Engineer: The target is an archaeal winged helix-turn-helix transcriptional regulator: MKNELLILKALADETRLKIVELLIEGEKCVCEIFPYIKRTQSTISLQLEVLKKAGILDSKKQGRKVYYFISNNKIYSILELLGIKTDKKNKNNGNNKDYKNKTYKK

The starting nanobody, numbered sequentially, is: QVQLAESGGGLVQAGGSLRLSCAASGRSLSEISTGWFRQAPGKERDFVAGILKRYGKSYYADSVKGRFTITRDNYKNTLYLQMDSLKPEDTAVYYCKGHEREEGSYAPYAVWGQGTLVTVSS

Predicted complex (target, then binder):
Amino acid sequence: MKNELLILKALADETRLKIVELLIEGEKCVCEIFPYIKRTQSTISLQLEVLKKAGILDSKKQGRKVYYFISNNKIYSILELLGIKTDKKNKNNGNNKDYKNKTYKK
Amino acid sequence: QVQLAESGGGLVQAGGSLRLSCAASGRSLSEISTGWFRQAPGKERDFVAGILKRYGKSYYADSVKGRFTITRDNYKNTLYLQMDSLKPEDTAVYYCKGHEREEGSYAPYAVWGQGTLVTVSS
């Protein structure tokens, strides 16, 4: 229960939602996020940590930089429901063949 | 898997122009977020310009805004960086960035080209 509320609270912010939207297409460092979102680098770093603590993002080190990425599949579904197009489903795309082919009758 | 190859670097005088190319194979650039980075001697690799697939919008580091233009040719599967009004501070190895994703993974990882050297003389 608490995790769902943390996710909703973390997404209920203009800057954090923009960061998540930017990350739909792949991992990015703060240096990539900053020019897109007109906020200070320190502010963006704080927002990234909020998103990470909520379980929306995770991070990994590549060379000397830290890259952030969406680590929770539910986030893509939430964004789609809000009218924000994502490619997570691809074309499978969206169809999980195993689910589609399940026999209904029991 | 995506492979990236940069070209077009060289020596140019301050105030001059260069056009960098990044030829991609293995995946269409229209399917991934792409961008240019640069690494000056003794510095960390830093962002220059990017194109978001989803919005089709270009965005730039403040230090190059108004001077550099990123474009993508989906037919040639090539990313370009037009660099105008070059300054000595633009001297760096320029890298093309793409993304690759293992099937079933949420976490795409960055893929880089080999780099192309741009030297701007004063």

Analyst: Every structure and outcome here is a prediction from modelled complexes, not a measurement.

Engineer: What does H99I do in the binder's CDR3?

Analyst: It ranks lower than the start. His99 lies against target Gly26 and hydrogen-bonds to the Glu27 backbone. Isoleucine's side chain cannot make that bond, which may be why the candidate has no reliable placement.

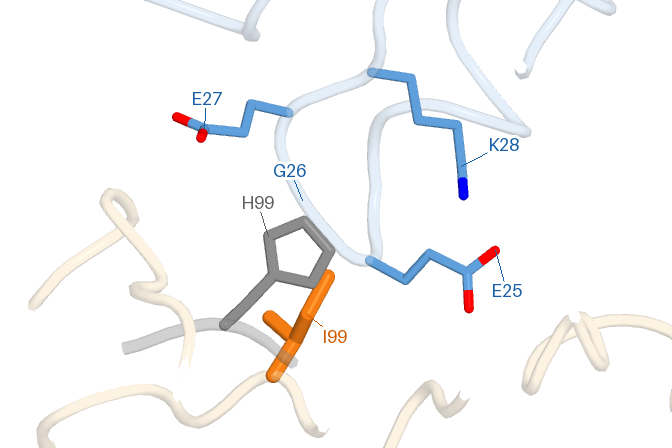
H99I near target Gly26 and Glu27, with the old side chain gray, the new orange and target residues blue. Dashes in these pictures mark polar contacts in a single prediction; a bond that most other predictions lack is treated as absent in the text.

Engineer: And S105Q+Y106F, in the same loop?

Analyst: The pair is predicted to be harmless but no better, so the start stays. Position 105 makes no lasting contact either way. Phe106 keeps tyrosine's contact with target Asn73, loses Lys88, and bonds through its backbone to Tyr76.

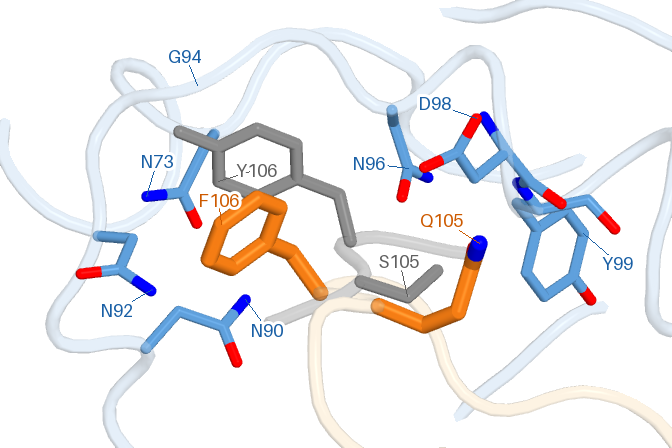
S105Q+Y106F near target Asn73 and Asn90, with the old binder overlaid on the new pose.

Engineer: What about Y55L+Y109D, spanning CDR2 and CDR3?

Analyst: That is a poorer predicted binder, with an uncertain pose. Leucine lacks the hydroxyl for Tyr55's bond to target Glu21. Tyr109 only grazes target Glu27 and Lys60, but aspartate might repel that glutamate. Either mutation could be responsible.

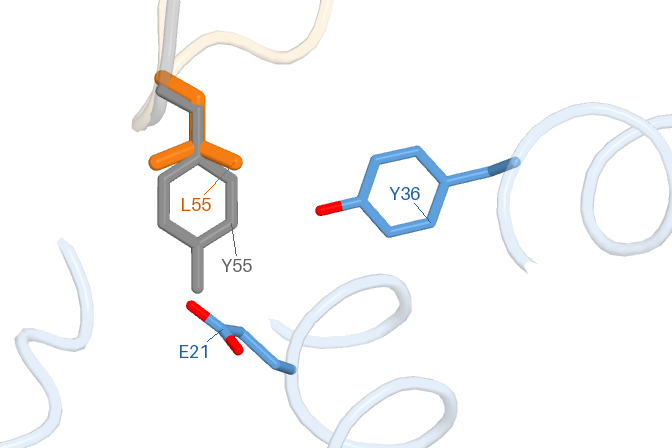
Y55L beside target Glu21 and Tyr36.

Engineer: How does Y106E fare?

Analyst: The modelled interaction gets weaker. Tyr106 rests against target Asn73 and Lys88, whereas the glutamate candidate cannot be placed confidently. Since phenylalanine is tolerated, this site may prefer a nonpolar surface to a charge.

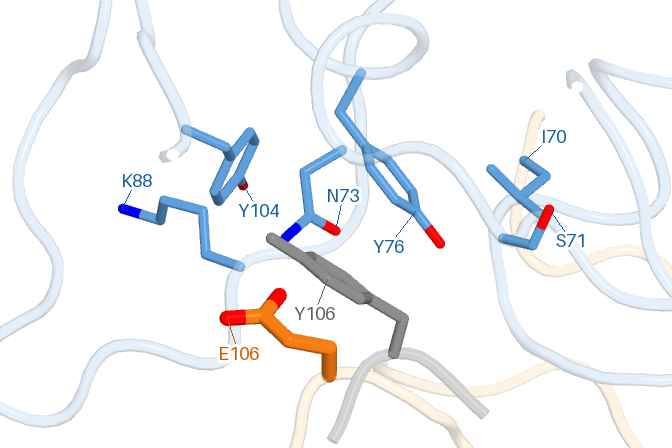
Y106E among target Asn73, Tyr76 and Lys88.

Engineer: What happens with L52Q+R101L+Y109S?

Analyst: It ranks lower, and no convincing complex emerges. In CDR2, Leu52 contacts target Leu22 and Tyr36, a hydrophobic patch that may suit glutamine poorly. In CDR3, Arg101 merely brushes target Lys88 and Tyr109 is similarly peripheral, but the three effects cannot be separated.

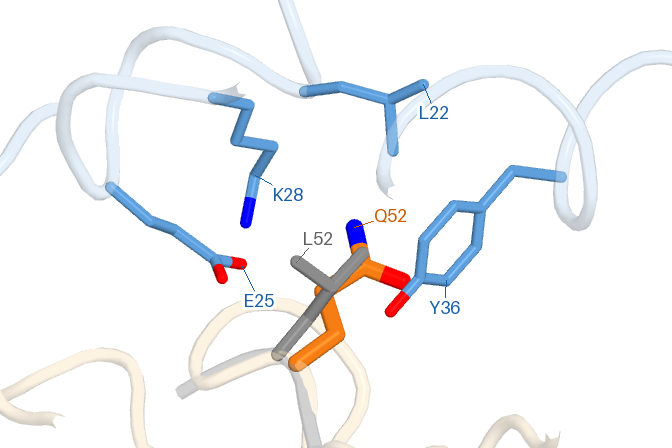
L52Q beside target Leu22 and Tyr36.

Engineer: And L52I+A107P?

Analyst: This is predicted to be harmful, leaving the pose unresolved. Isoleucine branches closer to the backbone than leucine and may fit target Leu22 and Tyr36 less well. Alternatively, proline may distort CDR3 where Ala107 meets target Phe69.

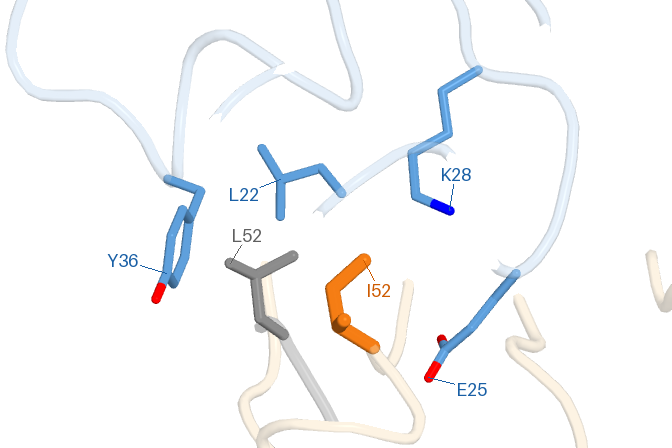
L52I beside target Leu22 and Tyr36.

Engineer: What does Y59W+E102P+E103W give?

Analyst: It ranks higher and becomes the running best. In CDR2, Tyr59 touches only target Tyr36; the larger Trp59 also reaches Leu22, Lys28 and Pro35 and hydrogen-bonds to the Glu32 backbone. Neither CDR3 glutamate has a stable contact, nor does Pro102, while Trp103 skims target Asn92 and Tyr99. Trp59 is a plausible contributor, though removing two negative charges could also matter.

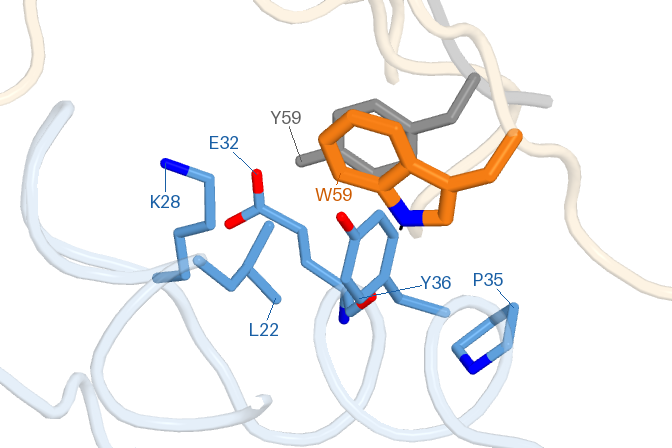
Y59W among target Leu22, Lys28, Glu32, Pro35 and Tyr36.

Engineer: What if S28D is added in CDR1?

Analyst: The candidate is predicted to bind more weakly and is dropped. Neither residue engages the target. Elsewhere, binder Ser33 loses a bond to the target's Glu25 backbone while binder Tyr55 gains one to target Glu21, so the contacts offer no clear explanation.

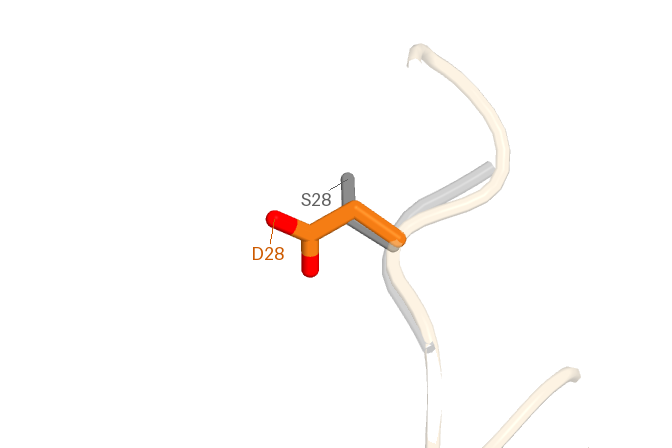
S28D, with the old binder overlaid on the new pose and no target residue nearby.

Engineer: How about R101E+G104Y+P108E in CDR3?

Analyst: It ranks far lower, with no dependable pose. Pro108 sits against target Glu25 and Gly26, and Arg101 grazes target Ile24 and Asp87, so both new glutamates could face like charges. Gly104 only brushes target Tyr99, but replacing it may restrict the loop.

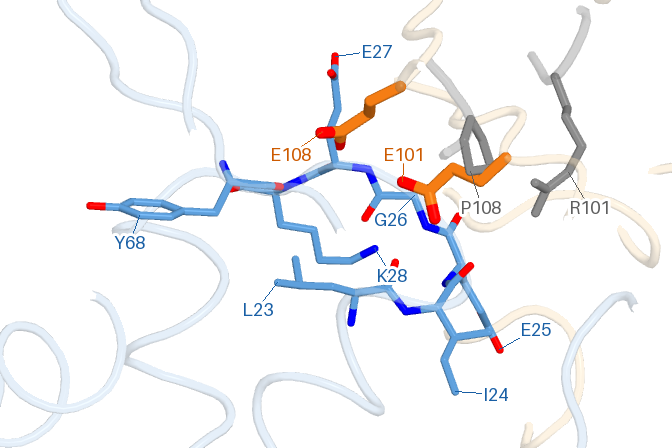
P108E and R101E overlaid on the earlier pose, near target Ile24, Glu25, Gly26 and Glu27.

Engineer: And Y106V+P108A?

Analyst: The modelled interaction gets stronger, and both mutations carry forward. Val106 loses tyrosine's bond to the target's Ser71 backbone, but keeps the Ile70, Ser71, Asn73 and Tyr76 contacts and adds Asn72. Ala108 trades proline's packing for a backbone-to-backbone bond with target Glu27, plausibly using the amide hydrogen that proline lacks. Binder Tyr109 also settles against target Glu27 and Lys60.

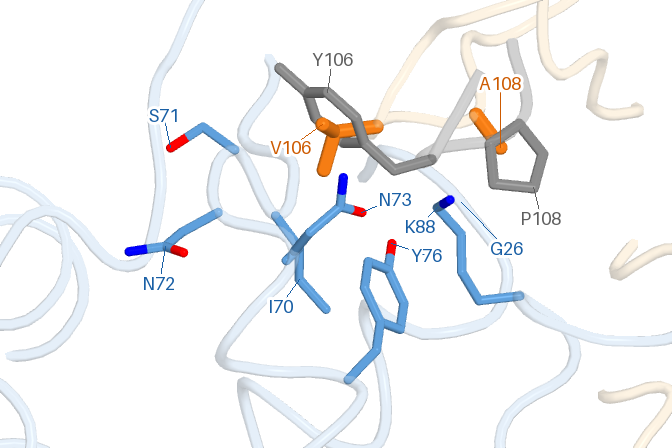
Y106V+P108A with target Gly26, Ile70, Ser71, Asn72 and Asn73.

Engineer: What comes of S28D+H99D?

Analyst: It is a much poorer predicted binder. Asp28 makes no lasting contact. His99 bonds to the backbones of target Glu25 and Glu27; Asp99 keeps only the latter bond and brings its charge close to Glu27, suggesting repulsion.

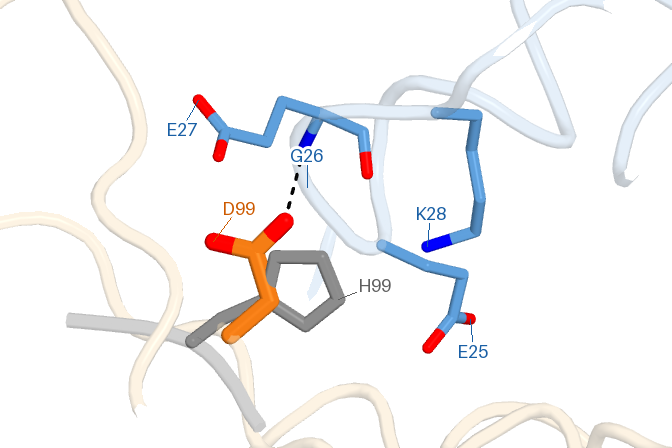
H99D beside target Glu25, Gly26 and Glu27.

Engineer: And S28D alone on this running best?

Analyst: This time it ranks about the same and is not kept. Neither serine nor aspartate holds on to the target. That points to H99D as the source of the preceding loss.

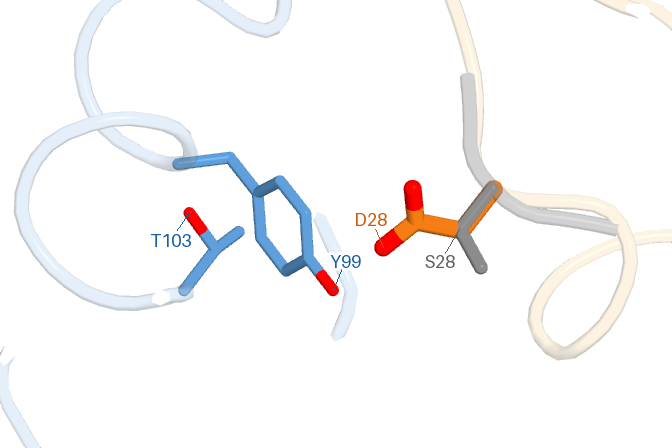
S28D near target Tyr99 and Thr103, with the old binder overlaid on the new pose.

Engineer: How does H99N+E100V do?

Analyst: It is predicted to bind more tightly and becomes the running best. Asn99 lies against target Glu25 and Gly26, here without histidine's hydrogen bonds, while binder Ser33 regains its bond to the Glu25 backbone. Position 100 has no steady partner before or after. The contacts do not clearly explain the gain, though shedding a negative charge may help near this acidic stretch.

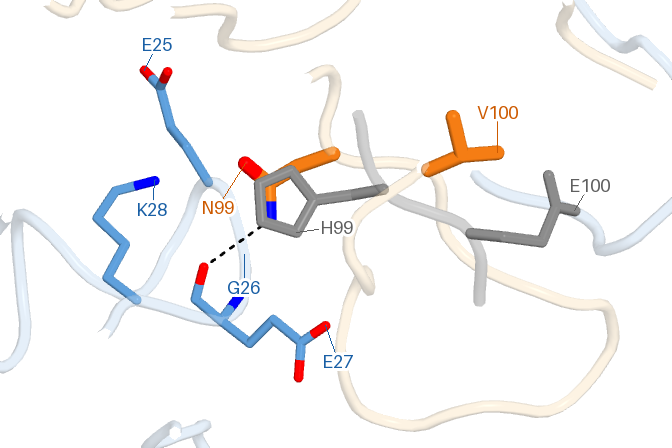
H99N+E100V near target Glu25, Gly26 and Glu27.

Engineer: What about R101Q+W103Y?

Analyst: The modelled interaction gets much weaker. Arg101 leans on target Lys88 and Lys91 despite their like charge, whereas Gln101 hardly reaches target Asp87. Position 103 swaps packing against target Asn95 for a backbone bond to Asn96. The binder shifts and its Val106 leaves target Ile70 and Ser71, so lost packing may outweigh any relief from repulsion.

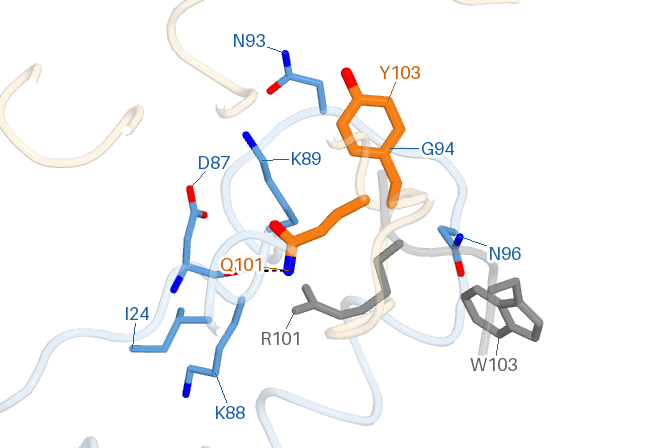
R101Q+W103Y with target Asp87, Lys88 and Asn96.

Engineer: And A107V+Y109R?

Analyst: That ranks far lower. Val107 still meets target Phe69, as alanine does. Tyr109 covers target Glu27, Lys60 and Phe69, but Arg109 only grazes Glu27 despite their opposite charges, and the pose moves. Losing the ring or crowding position 107 could explain it.

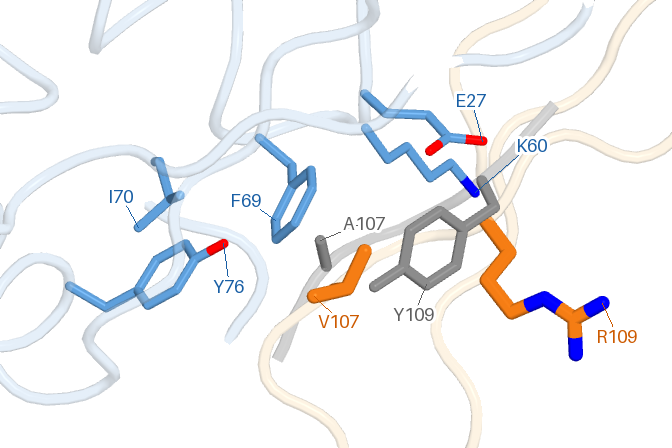
A107V+Y109R beside target Glu27, Lys60 and Phe69.

Engineer: What does S33Y do in CDR1?

Analyst: It is predicted to be helpful and is kept. Tyrosine gives up serine's bond to the target's Glu25 backbone, but lies along both Glu25 and Lys28 and hydrogen-bonds to Glu32. Its longer reach probably explains the gain. Binder Trp59 loses contact with target Lys28, while a like-charge approach between that lysine and binder Lys97 disappears.

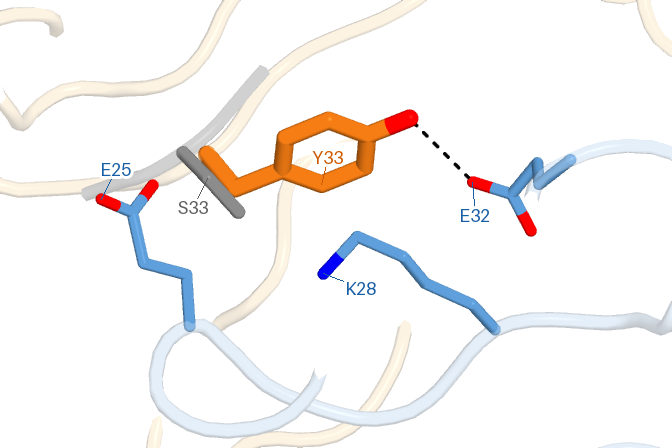
S33Y among target Glu25, Lys28 and Glu32.

Engineer: How does L52F+R101F fare?

Analyst: It is predicted to bind far more weakly, with no trustworthy placement. Leu52 fits against target Leu22, Glu25 and Tyr36, where phenylalanine may be too bulky. Phe101 removes a like charge near target Lys88, but its own effect is unknown.

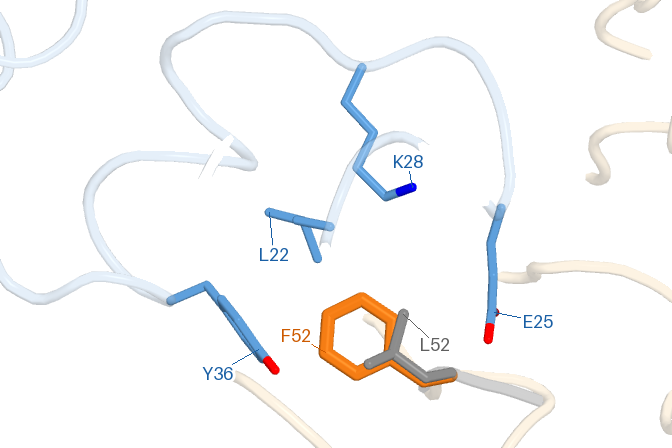
L52F overlaid on the earlier pose, near target Leu22, Glu25 and Tyr36.

Engineer: Which design is best overall?

Analyst: The one carrying S33Y+Y59W+H99N+E100V+E102P+E103W+Y106V+P108A, which ranks far higher than the start and has a confidently predicted interface: QVQLAESGGGLVQAGGSLRLSCAASGRSLSEIYTGWFRQAPGKERDFVAGILKRYGKSWYADSVKGRFTITRDNYKNTLYLQMDSLKPEDTAVYYCKGNVRPWGSVAAYAVWGQGTLVTVSS

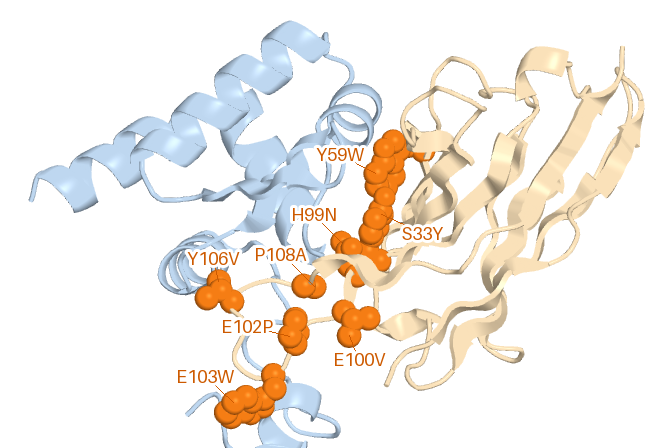
The final complex, with the target pale blue, the binder pale orange and mutated side chains as orange spheres.

Engineer: What does this target want from a binder?

Analyst: The predictions favor hydrogen bonds to the target's Glu25 to Glu27 stretch, made by the binder's backbone at 53, 54, 108 and 110, and by Lys97 and Asn99, which bonds there in the final model. Binder Lys53, Arg54 and Lys97 supply positive partners for target Asp87, Glu21 and Glu32 respectively. Framework Phe37 and Phe47 pack around target Glu32, while framework Glu44 and Asp46 pair with target Lys65.

They also favor tyrosine at binder position 33, with leucine at 52 and tryptophan at 59 over target Leu22 and Tyr36. In CDR3, compact Val106, Ala107 and Ala108 and aromatic Tyr109 suit the surface around target Glu27, Phe69 and Asn73.

The clearest things to avoid are acidic side chains at binder positions 99 and 106, and isoleucine at 99. Every candidate replacing binder Leu52, Arg101, Ala107 or Tyr109 also ranks lower, though always with other mutations present, so those individual preferences remain inferences.